Client: The target is an ANTAR domain-containing protein from Shewanella.

Target sequence: MRIISFTESSDQCYVSQLNHAGHQLLPISNLLECERIHFEAQSDLLLLNLKKITESHLAFIARLMDFSPVSLIVCSEQISENQLTRLLQCGRITYTPQTLSASRINAVIELALLRFKVANNTLSKIEHLEQKLVTEQIIYQAKSKLQSVGLNEQQAHQQLQQYAMQHGTSLVAVAKELCK

Starting minibinder: SRRRLEPLFRVRERNGRVVAMKGEIYEDDDGNEFADYDMFEVDEDKANRLLAAGEVTQEQFDAIVAALRAAAARQ

Backbone model:
Amino acid sequence: MRIISFTESSDQCYVSQLNHAGHQLLPISNLLECERIHFEAQSDLLLLNLKKITESHLAFIARLMDFSPVSLIVCSEQISENQLTRLLQCGRITYTPQTLSASRINAVIELALLRFKVANNTLSKIEHLEQKLVTEQIIYQAKSKLQSVGLNEQQAHQQLQQYAMQHGTSLVAVAKELCK
Amino acid sequence: SRRRLEPLFRVRERNGRVVAMKGEIYEDDDGNEFADYDMFEVDEDKANRLLAAGEVTQEQFDAIVAALRAAAARQ
Repeated sequence: MRIISFTESSDQCYVSQLNHAGHQLLPISNLLECERIHFEAQSDLLLLNLKKITESHLAFIARLMDFSPVSLIVCSEQISENQLTRLLQCGRITYTPQTLSASRINAVIELALLRFKVANNTLSKIEHLEQKLVTEQIIYQAKSKLQSVGLNEQQAHQQLQQYAMQHGTSLVAVAKELCK
Repeated sequence: SRRRLEPLFRVRERNGRVVAMKGEIYEDDDGNEFADYDMFEVDEDKANRLLAAGEVTQEQFDAIVAALRAAAARQ
């Protein structure tokens, strides 16, 4: 795994332990560098070693998990209950209240990868179901429009299917065009 | 008072949908970094409207279209 690491304390060195497990450490000095990194969820993990979680850290994490989710370990010495709740609501995150020891880093990485995989699969299913519901609503609206001009529900559905087939496109794409 | 650090623009495909993030990264008086951005789903019609309105650059538009065509090729 490529381990992107941001550390506010420089007391811990993980290079030997990470290399032994086949990982590669990429240290960064500024979280803005993450905005320029193309994360690959299958090969990348972000490690944040923070003294105190700030609003800037929470905003960055929320943006990252919203746009380009990746396995994330957050270590912090100071966090409020409100901040911890907000952090965990981002999903896909492994939190620890202390800086990880070199003896534990690889075990926690494996835990974080597994937690990310499980959480990401669940969230992707939710997003798929939400998209399906939106699609069904659009198709329903298109059928209602056709029924308002004299078709029954079955005739409206068949007409959308025929038009989609004639144009080599999806049923939802035809429905969107009709509802414009 | 806040100081602009750099523009923020990213395009990514998620579950067959193309999503763009557009905004800026800035710093407040205490040295904290924040982002002010919009995140939105984009299709070809919306991409054309954004370009015509001057809300995206040609480079940003080309990145959106490339992502749309890559997503369509996977269907």

Consultant: All the structures and effects discussed here come from computation, not experiment.

Client: The first design combines R17T in the binder's second strand with Y37Q in its third. The starting binder has no reliable placement on the target, so neither Arg17 nor Tyr37 has known partners. True or false: these mutations change binding very little.

Consultant: False; predicted binding deteriorates. The mutant has no settled position either, so contacts cannot explain the drop, and neither mutation can be singled out.

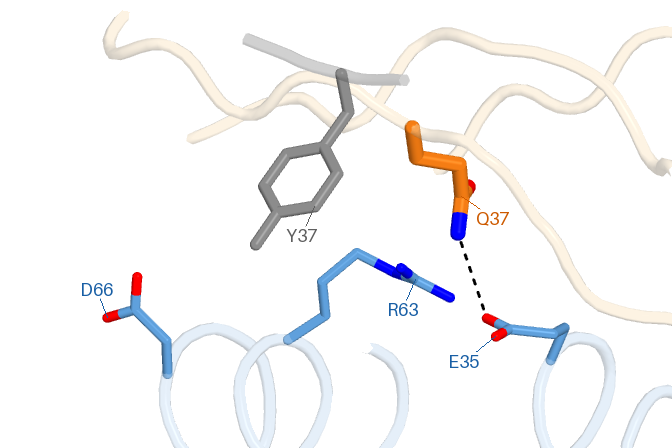
Y37Q near target Glu35, Arg63 and Asp66, with the old side chain gray, the new one orange and target residues blue. The close-ups each come from a single predicted structure, whose polar contacts are dashed; the text goes by what most predictions agree on, which may be fewer bonds.

Client: Does Y37F, which removes just the hydroxyl from that tyrosine, make the starting binder stick better?

Consultant: No, it makes predicted binding worse. The hydroxyl may matter, but without a trustworthy pose I cannot name a partner for it.

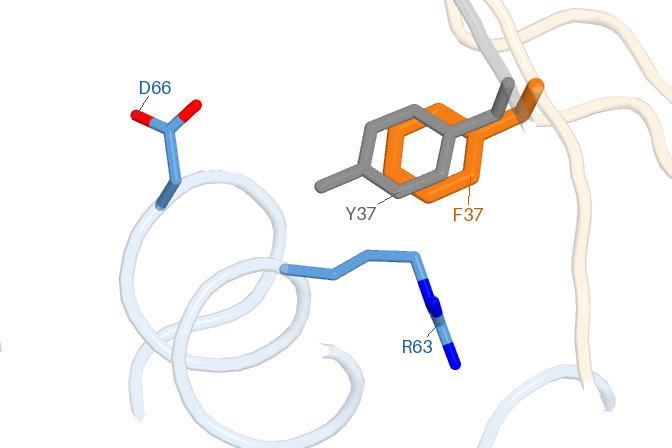
Y37F with target Arg63 and Asp66.

Client: Next is R12S in the first strand, together with Y37E. Again, neither old residue has dependable contacts. Would this leave binding unaffected?

Consultant: No, binding is expected to drop. The pair makes the binder more negative, but the docking stays uncertain and offers no explanation. The starting sequence remains the current lead.

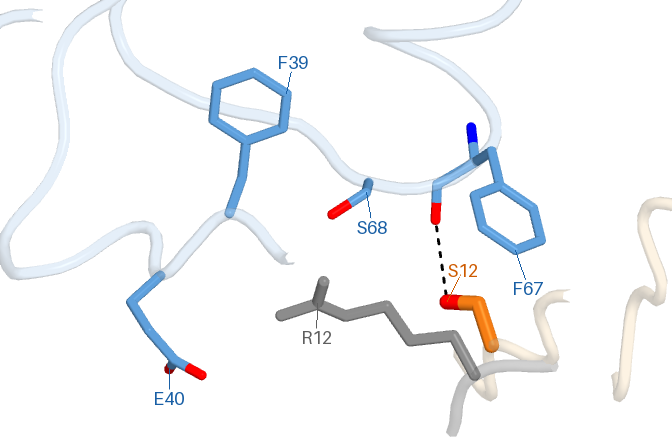
R12S with target Phe39, Glu40, Phe67 and Ser68.

Client: Which direction does affinity move with F34Q, which replaces a third-strand phenylalanine whose partners are also unknown?

Consultant: Nowhere much; predicted affinity stays put. Trading the ring for a polar amide still leaves the binder without a defined position, and the mutation is not kept.

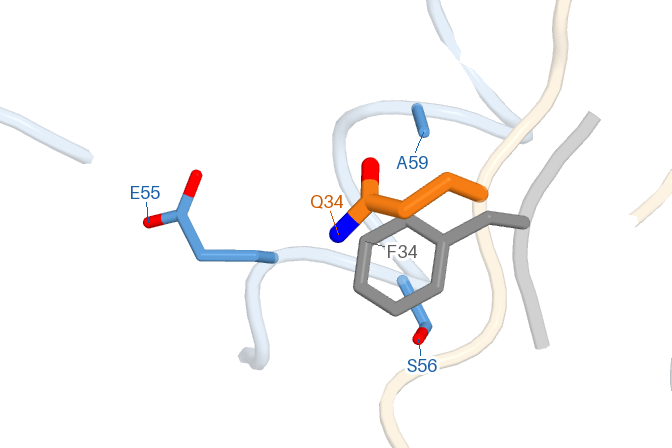
F34Q with target Glu55, Ser56 and Ala59.

Client: Met21, in the binder's second strand, has no established contacts either. Does M21R undermine the current lead?

Consultant: No, it improves predicted binding, and a credible pose appears. Arg21 forms a salt bridge with target Glu35, hydrogen-bonds to that residue's backbone and rests against target Phe67. Arginine offers both a long stem for packing and a charged tip, which probably fixes the binder in place as methionine could not. This becomes the current lead.

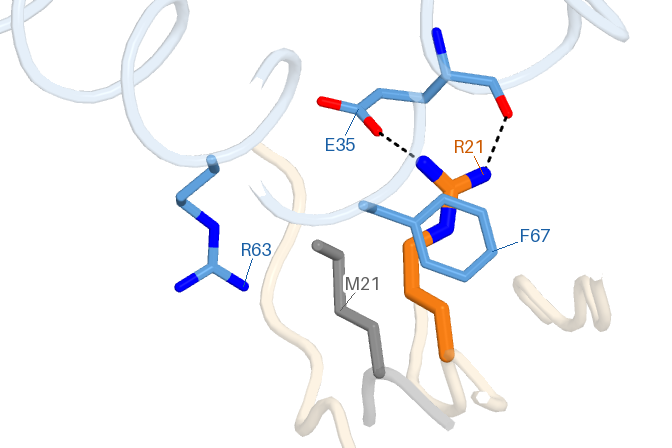
M21R with target Glu35, Arg63 and Phe67.

Client: In that pose, binder Tyr37 lies against target Glu35 and Arg63 and hydrogen-bonds to Arg63. Does Y37H improve recognition?

Consultant: No, predicted recognition worsens, and the pose becomes uncertain again. Histidine is shorter and may fail to reproduce the tyrosine's contacts in this arrangement.

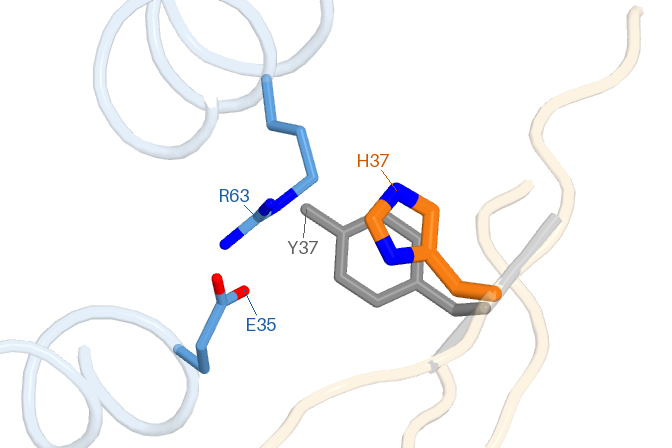
Y37H with target Glu35 and Arg63.

Client: True or false: on the lead carrying Arg21, Y37F changes binding very little. It replaces that same tyrosine, which packs and hydrogen-bonds at target Arg63.

Consultant: False; modelled binding deteriorates, and no reliable pose survives. Phenylalanine keeps the ring but cannot hydrogen-bond through its side chain, which suggests that this position needs a suitably placed polar group. Tyr37 stays.

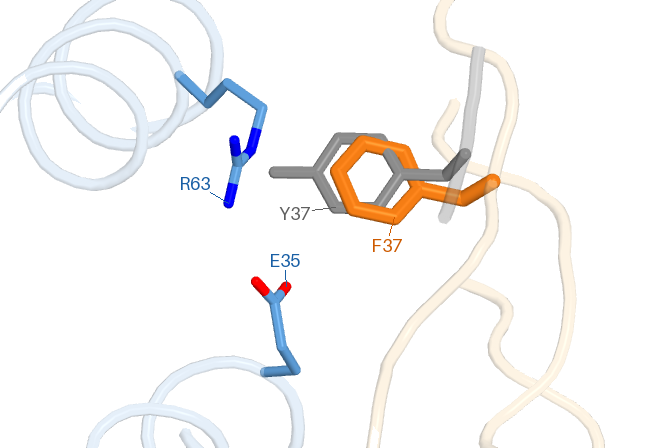
Y37F with target Glu35 and Arg63.

Client: Now take F34M with M39V, both in the third strand. Binder Phe34 only grazes target Leu32, while Met39 sits against target Asp66 and Phe67. Does the pair make the binder stick better?

Consultant: Yes, it greatly improves predicted binding. Met34 still just brushes Leu32, and Val39 keeps the methionine's partners. Binder Asn15 even loses its packing on target His128, and Tyr37 its hydrogen bond to Arg63, so the contacts do not account for the gain. Valine favors strands and may give a firmer fit, but neither mutation can take the credit alone. Both enter the current lead.

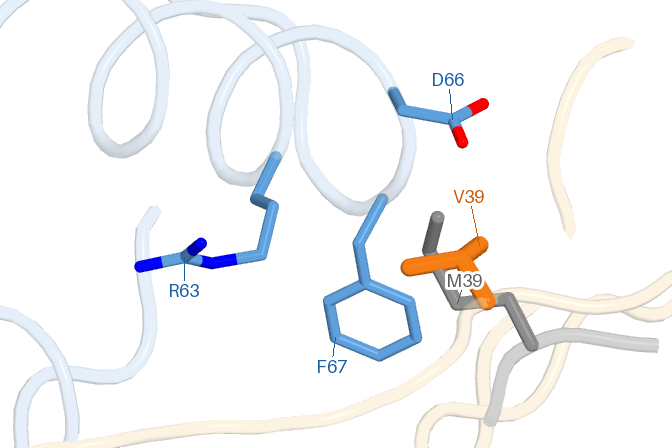
M39V with target Arg63, Asp66 and Phe67.

Client: Binder Arg12 packs against target Phe67 and Ser68, and hydrogen-bonds to Ser68 and the backbone of target Phe39. Would R12W leave binding unaffected?

Consultant: No, predicted binding falls sharply, and the binder loses its defined placement. Tryptophan is bulky and uncharged, and probably cannot match the reach of arginine's flexible, hydrogen-bonding side chain.

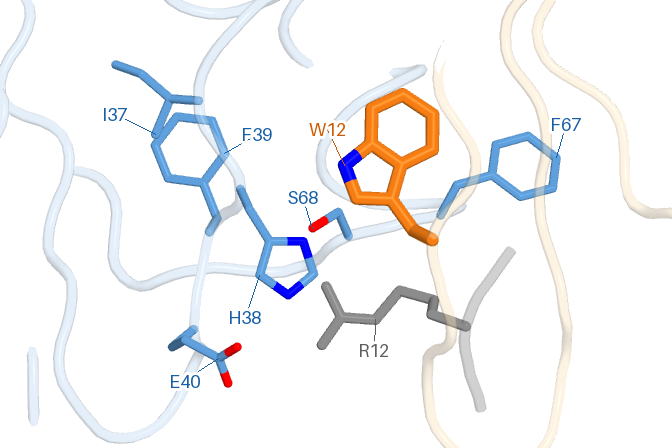
R12W with target Ile37, His38, Phe39, Glu40, Phe67 and Ser68.

Client: Which way does affinity move with V11Y plus A35N? Binder Val11, in the first strand, hardly reaches target Phe67, and Ala35, in the third, sits against target Glu35.

Consultant: Steeply downward, in the prediction. Tyr11 remains at the fringe of Phe67. Asn35 packs on target Leu32 and hydrogen-bonds to Glu35 and Arg63, but binder Ile25 and Glu33 both lose their packing on Leu32. The larger side chains may disturb the seating of the sheet, though I cannot say which is responsible. New hydrogen bonds evidently do not guarantee a better design.

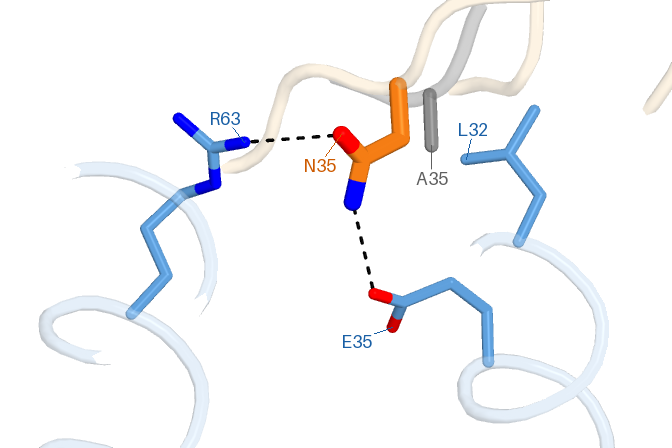
A35N with target Leu32, Glu35 and Arg63.

Client: Binder Val39 rests on target Asp66 and Phe67. Does V39A undermine what the current lead does well?

Consultant: Yes, it badly undermines predicted binding, leaving no dependable pose. Alanine is probably too small to cover that patch, and it also supports a strand less well than valine.

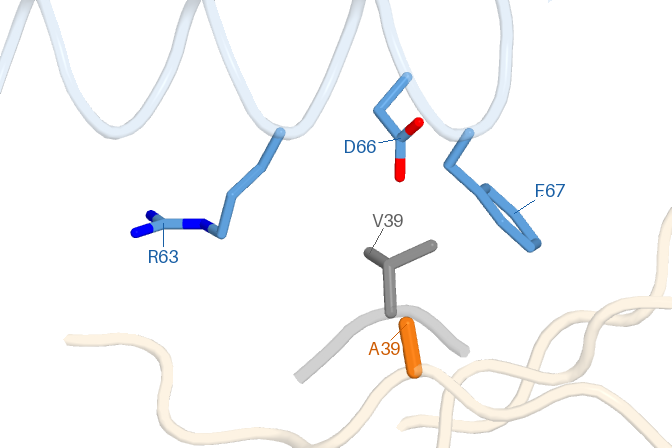
V39A with target Arg63, Asp66 and Phe67.

Client: In the current lead, binder Tyr37 packs against target Glu35 and Arg63, and its hydrogen bond now goes to Glu35. Does Y37H improve recognition in this background?

Consultant: Yes, predicted recognition improves. His37 stays against Arg63 and hydrogen-bonds to target Asp66. Elsewhere, binder Glu6 gains packing on target Arg36, and Arg12 gains a hydrogen bond to the Phe67 backbone while giving up its bond to target Phe39 and its packing on Ser68. Binder Arg14 loses a salt bridge with Asp66, and Arg21 comes close to the like charge of Arg63.

The same mutation scored worse before F34M and M39V, so that pair may allow a seating in which the smaller polar ring reaches Asp66. His37 joins the current lead.

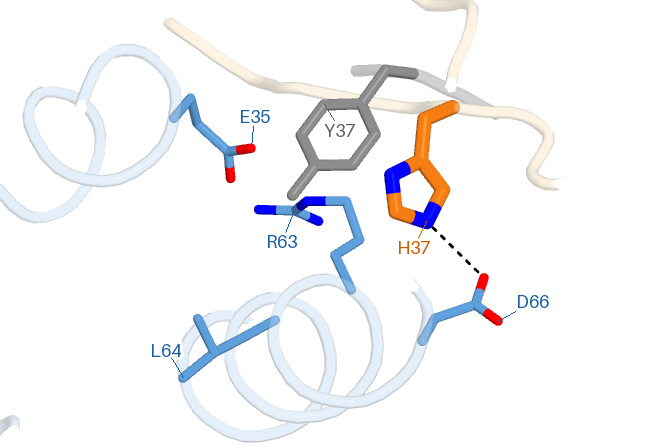
Y37H with target Glu35, Arg63, Leu64 and Asp66.

Client: In the binder's first strand, Leu8 packs on target Glu35. Arg10 hydrogen-bonds to target His38 and the backbone of Arg36 and Ile37, and lies against His38 and Phe67. True or false: L8A with R10E changes binding very little.

Consultant: False; computed binding deteriorates severely, and the pose is no longer reliable. Glutamate cannot donate hydrogen bonds to backbone carbonyls as arginine can, and alanine removes most of leucine's packing surface. Either loss, or both, could explain it.

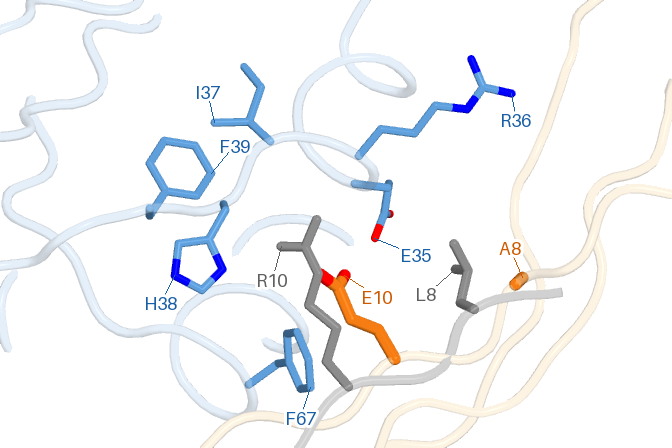
R10E and L8A with target Glu35, Arg36, Ile37, His38, Phe39 and Phe67.

Client: Does L8M alone, replacing that leucine against target Glu35, make the binder stick better?

Consultant: No, it makes predicted binding much worse. Met8 still touches Glu35, but hydrogen bonds disappear elsewhere: binder Arg10 to the target Arg36 backbone, Arg12 to the Phe67 backbone, and Arg17 to Gln131. Leucine's branched shape may set the position of the strand in a way that a flexible methionine does not.

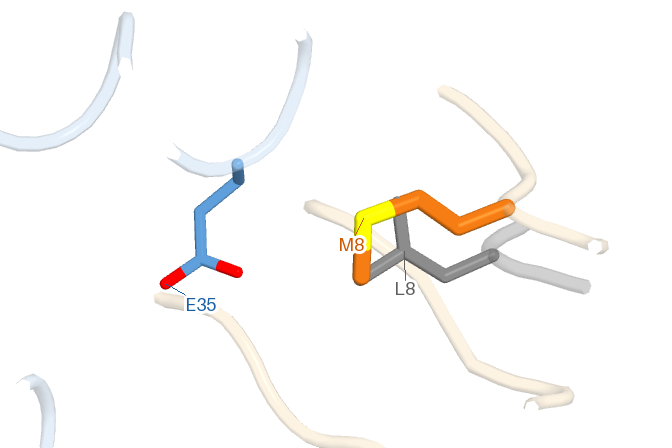
L8M with target Glu35.

Client: Would V39P, at the binder valine that covers target Asp66 and Phe67, leave binding unaffected?

Consultant: No, a large drop is predicted, with no settled pose. Proline lacks the backbone NH used in strand pairing and restricts the chain's shape, so it probably distorts the strand that presents this contact. Val39 stays.

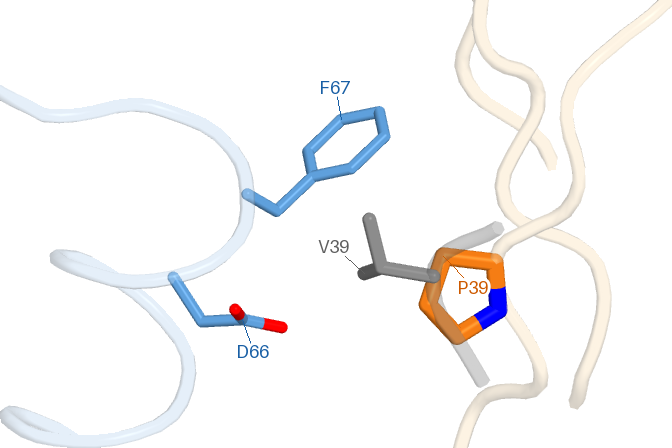
V39P with target Asp66 and Phe67.

Client: Binder Arg14, in the first strand, hydrogen-bonds to the backbone of target Asp66 and forms a salt bridge with Glu127. Which direction does affinity move with R14Y?

Consultant: Nowhere; the computed affinity is about the same. Tyr14 only skims target Ser124 and Glu127, and binder Arg17 loses its hold on Gln131. Those contacts seem to contribute little, perhaps because exposed polar groups are nearly as well satisfied by water. The current lead is unchanged.

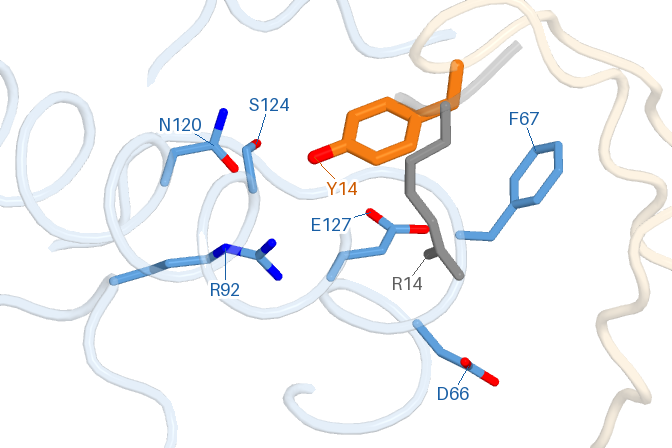
R14Y with target Asp66, Phe67, Arg92, Asn120, Ser124 and Glu127.

Client: Asn15, in the adjoining binder loop, makes only glancing contact with target Ser124 and Glu127. Does N15E undermine the current lead?

Consultant: No, it keeps pace in the prediction. Glu15 hydrogen-bonds to Ser124, while binder Arg17 again lets go of target Gln131. The changes may offset each other, or both may be minor. It is not carried forward.

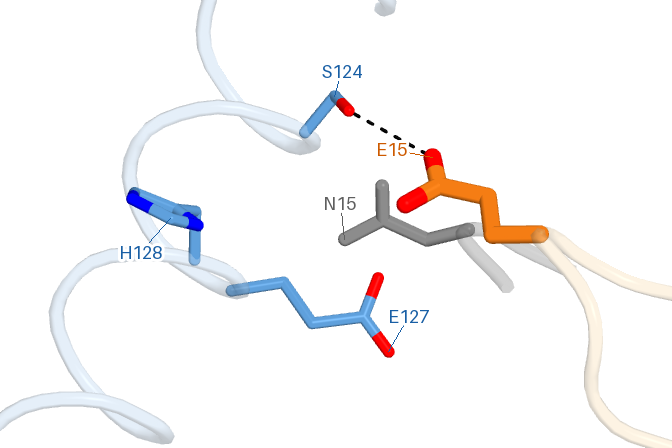
N15E with target Ser124, Glu127 and His128.

Client: Does R14K improve recognition? It replaces the binder arginine that bonds to target Glu127 and the Asp66 backbone.

Consultant: No; predicted recognition is essentially unaffected. Lys14 scarcely reaches Glu127, and binder Arg10 loses its hydrogen bond to the target Arg36 backbone. With tyrosine and lysine both tolerated, position 14 appears to carry little of the interface. Arg14 is retained.

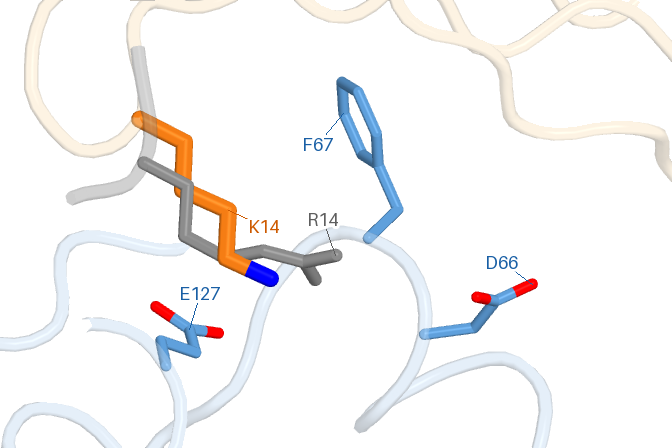
R14K with target Asp66, Phe67 and Glu127.

Client: Which design is best overall?

Consultant: The one carrying M21R, F34M, Y37H and M39V. It has a confidently modelled interface and is predicted to bind far better than the start.

Its sequence is: SRRRLEPLFRVRERNGRVVARKGEIYEDDDGNEMADHDVFEVDEDKANRLLAAGEVTQEQFDAIVAALRAAAARQ

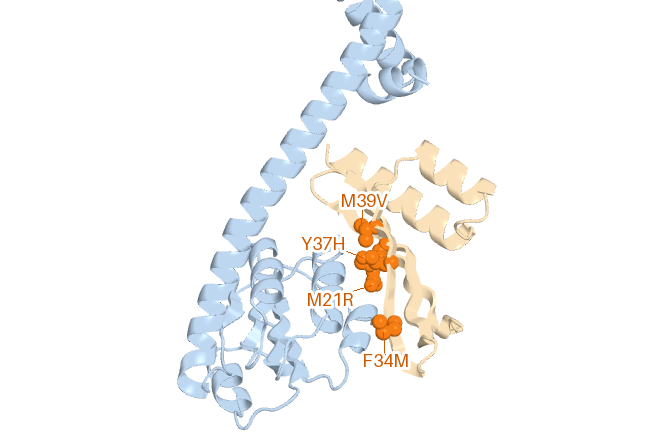
The whole final complex, with the target pale blue, the binder pale orange and the side chains that differ from the start as orange spheres.

Client: What does this target want from a binder?

Consultant: The predictions favor a three-stranded face laid over target Glu35, Arg63, Asp66 and Phe67. They favor arginine at binder position 21, pairing with Glu35, and keeping Arg10 and Arg12, which hydrogen-bond to the target's backbone. All three also pack around Phe67, as does binder Val19. The evidence for Arg10 is less direct, since it changes only alongside Leu8.

For packing, they favor leucine at binder position 8 against Glu35 and valine at 39 against Asp66 and Phe67. Position 37 appears to need a ring that can hydrogen-bond: tyrosine before Met34 and Val39 are present, histidine afterwards. Binder positions 14 and 15, toward target Ser124 and Glu127, tolerate the substitutions tried without benefiting from them.

The predictions argue against tryptophan at binder position 12, methionine at 8, alanine or proline at 39, and phenylalanine at 37, as well as the pairs L8A with R10E and V11Y with A35N. They also favor revisiting a rejected mutation once its neighbors have changed.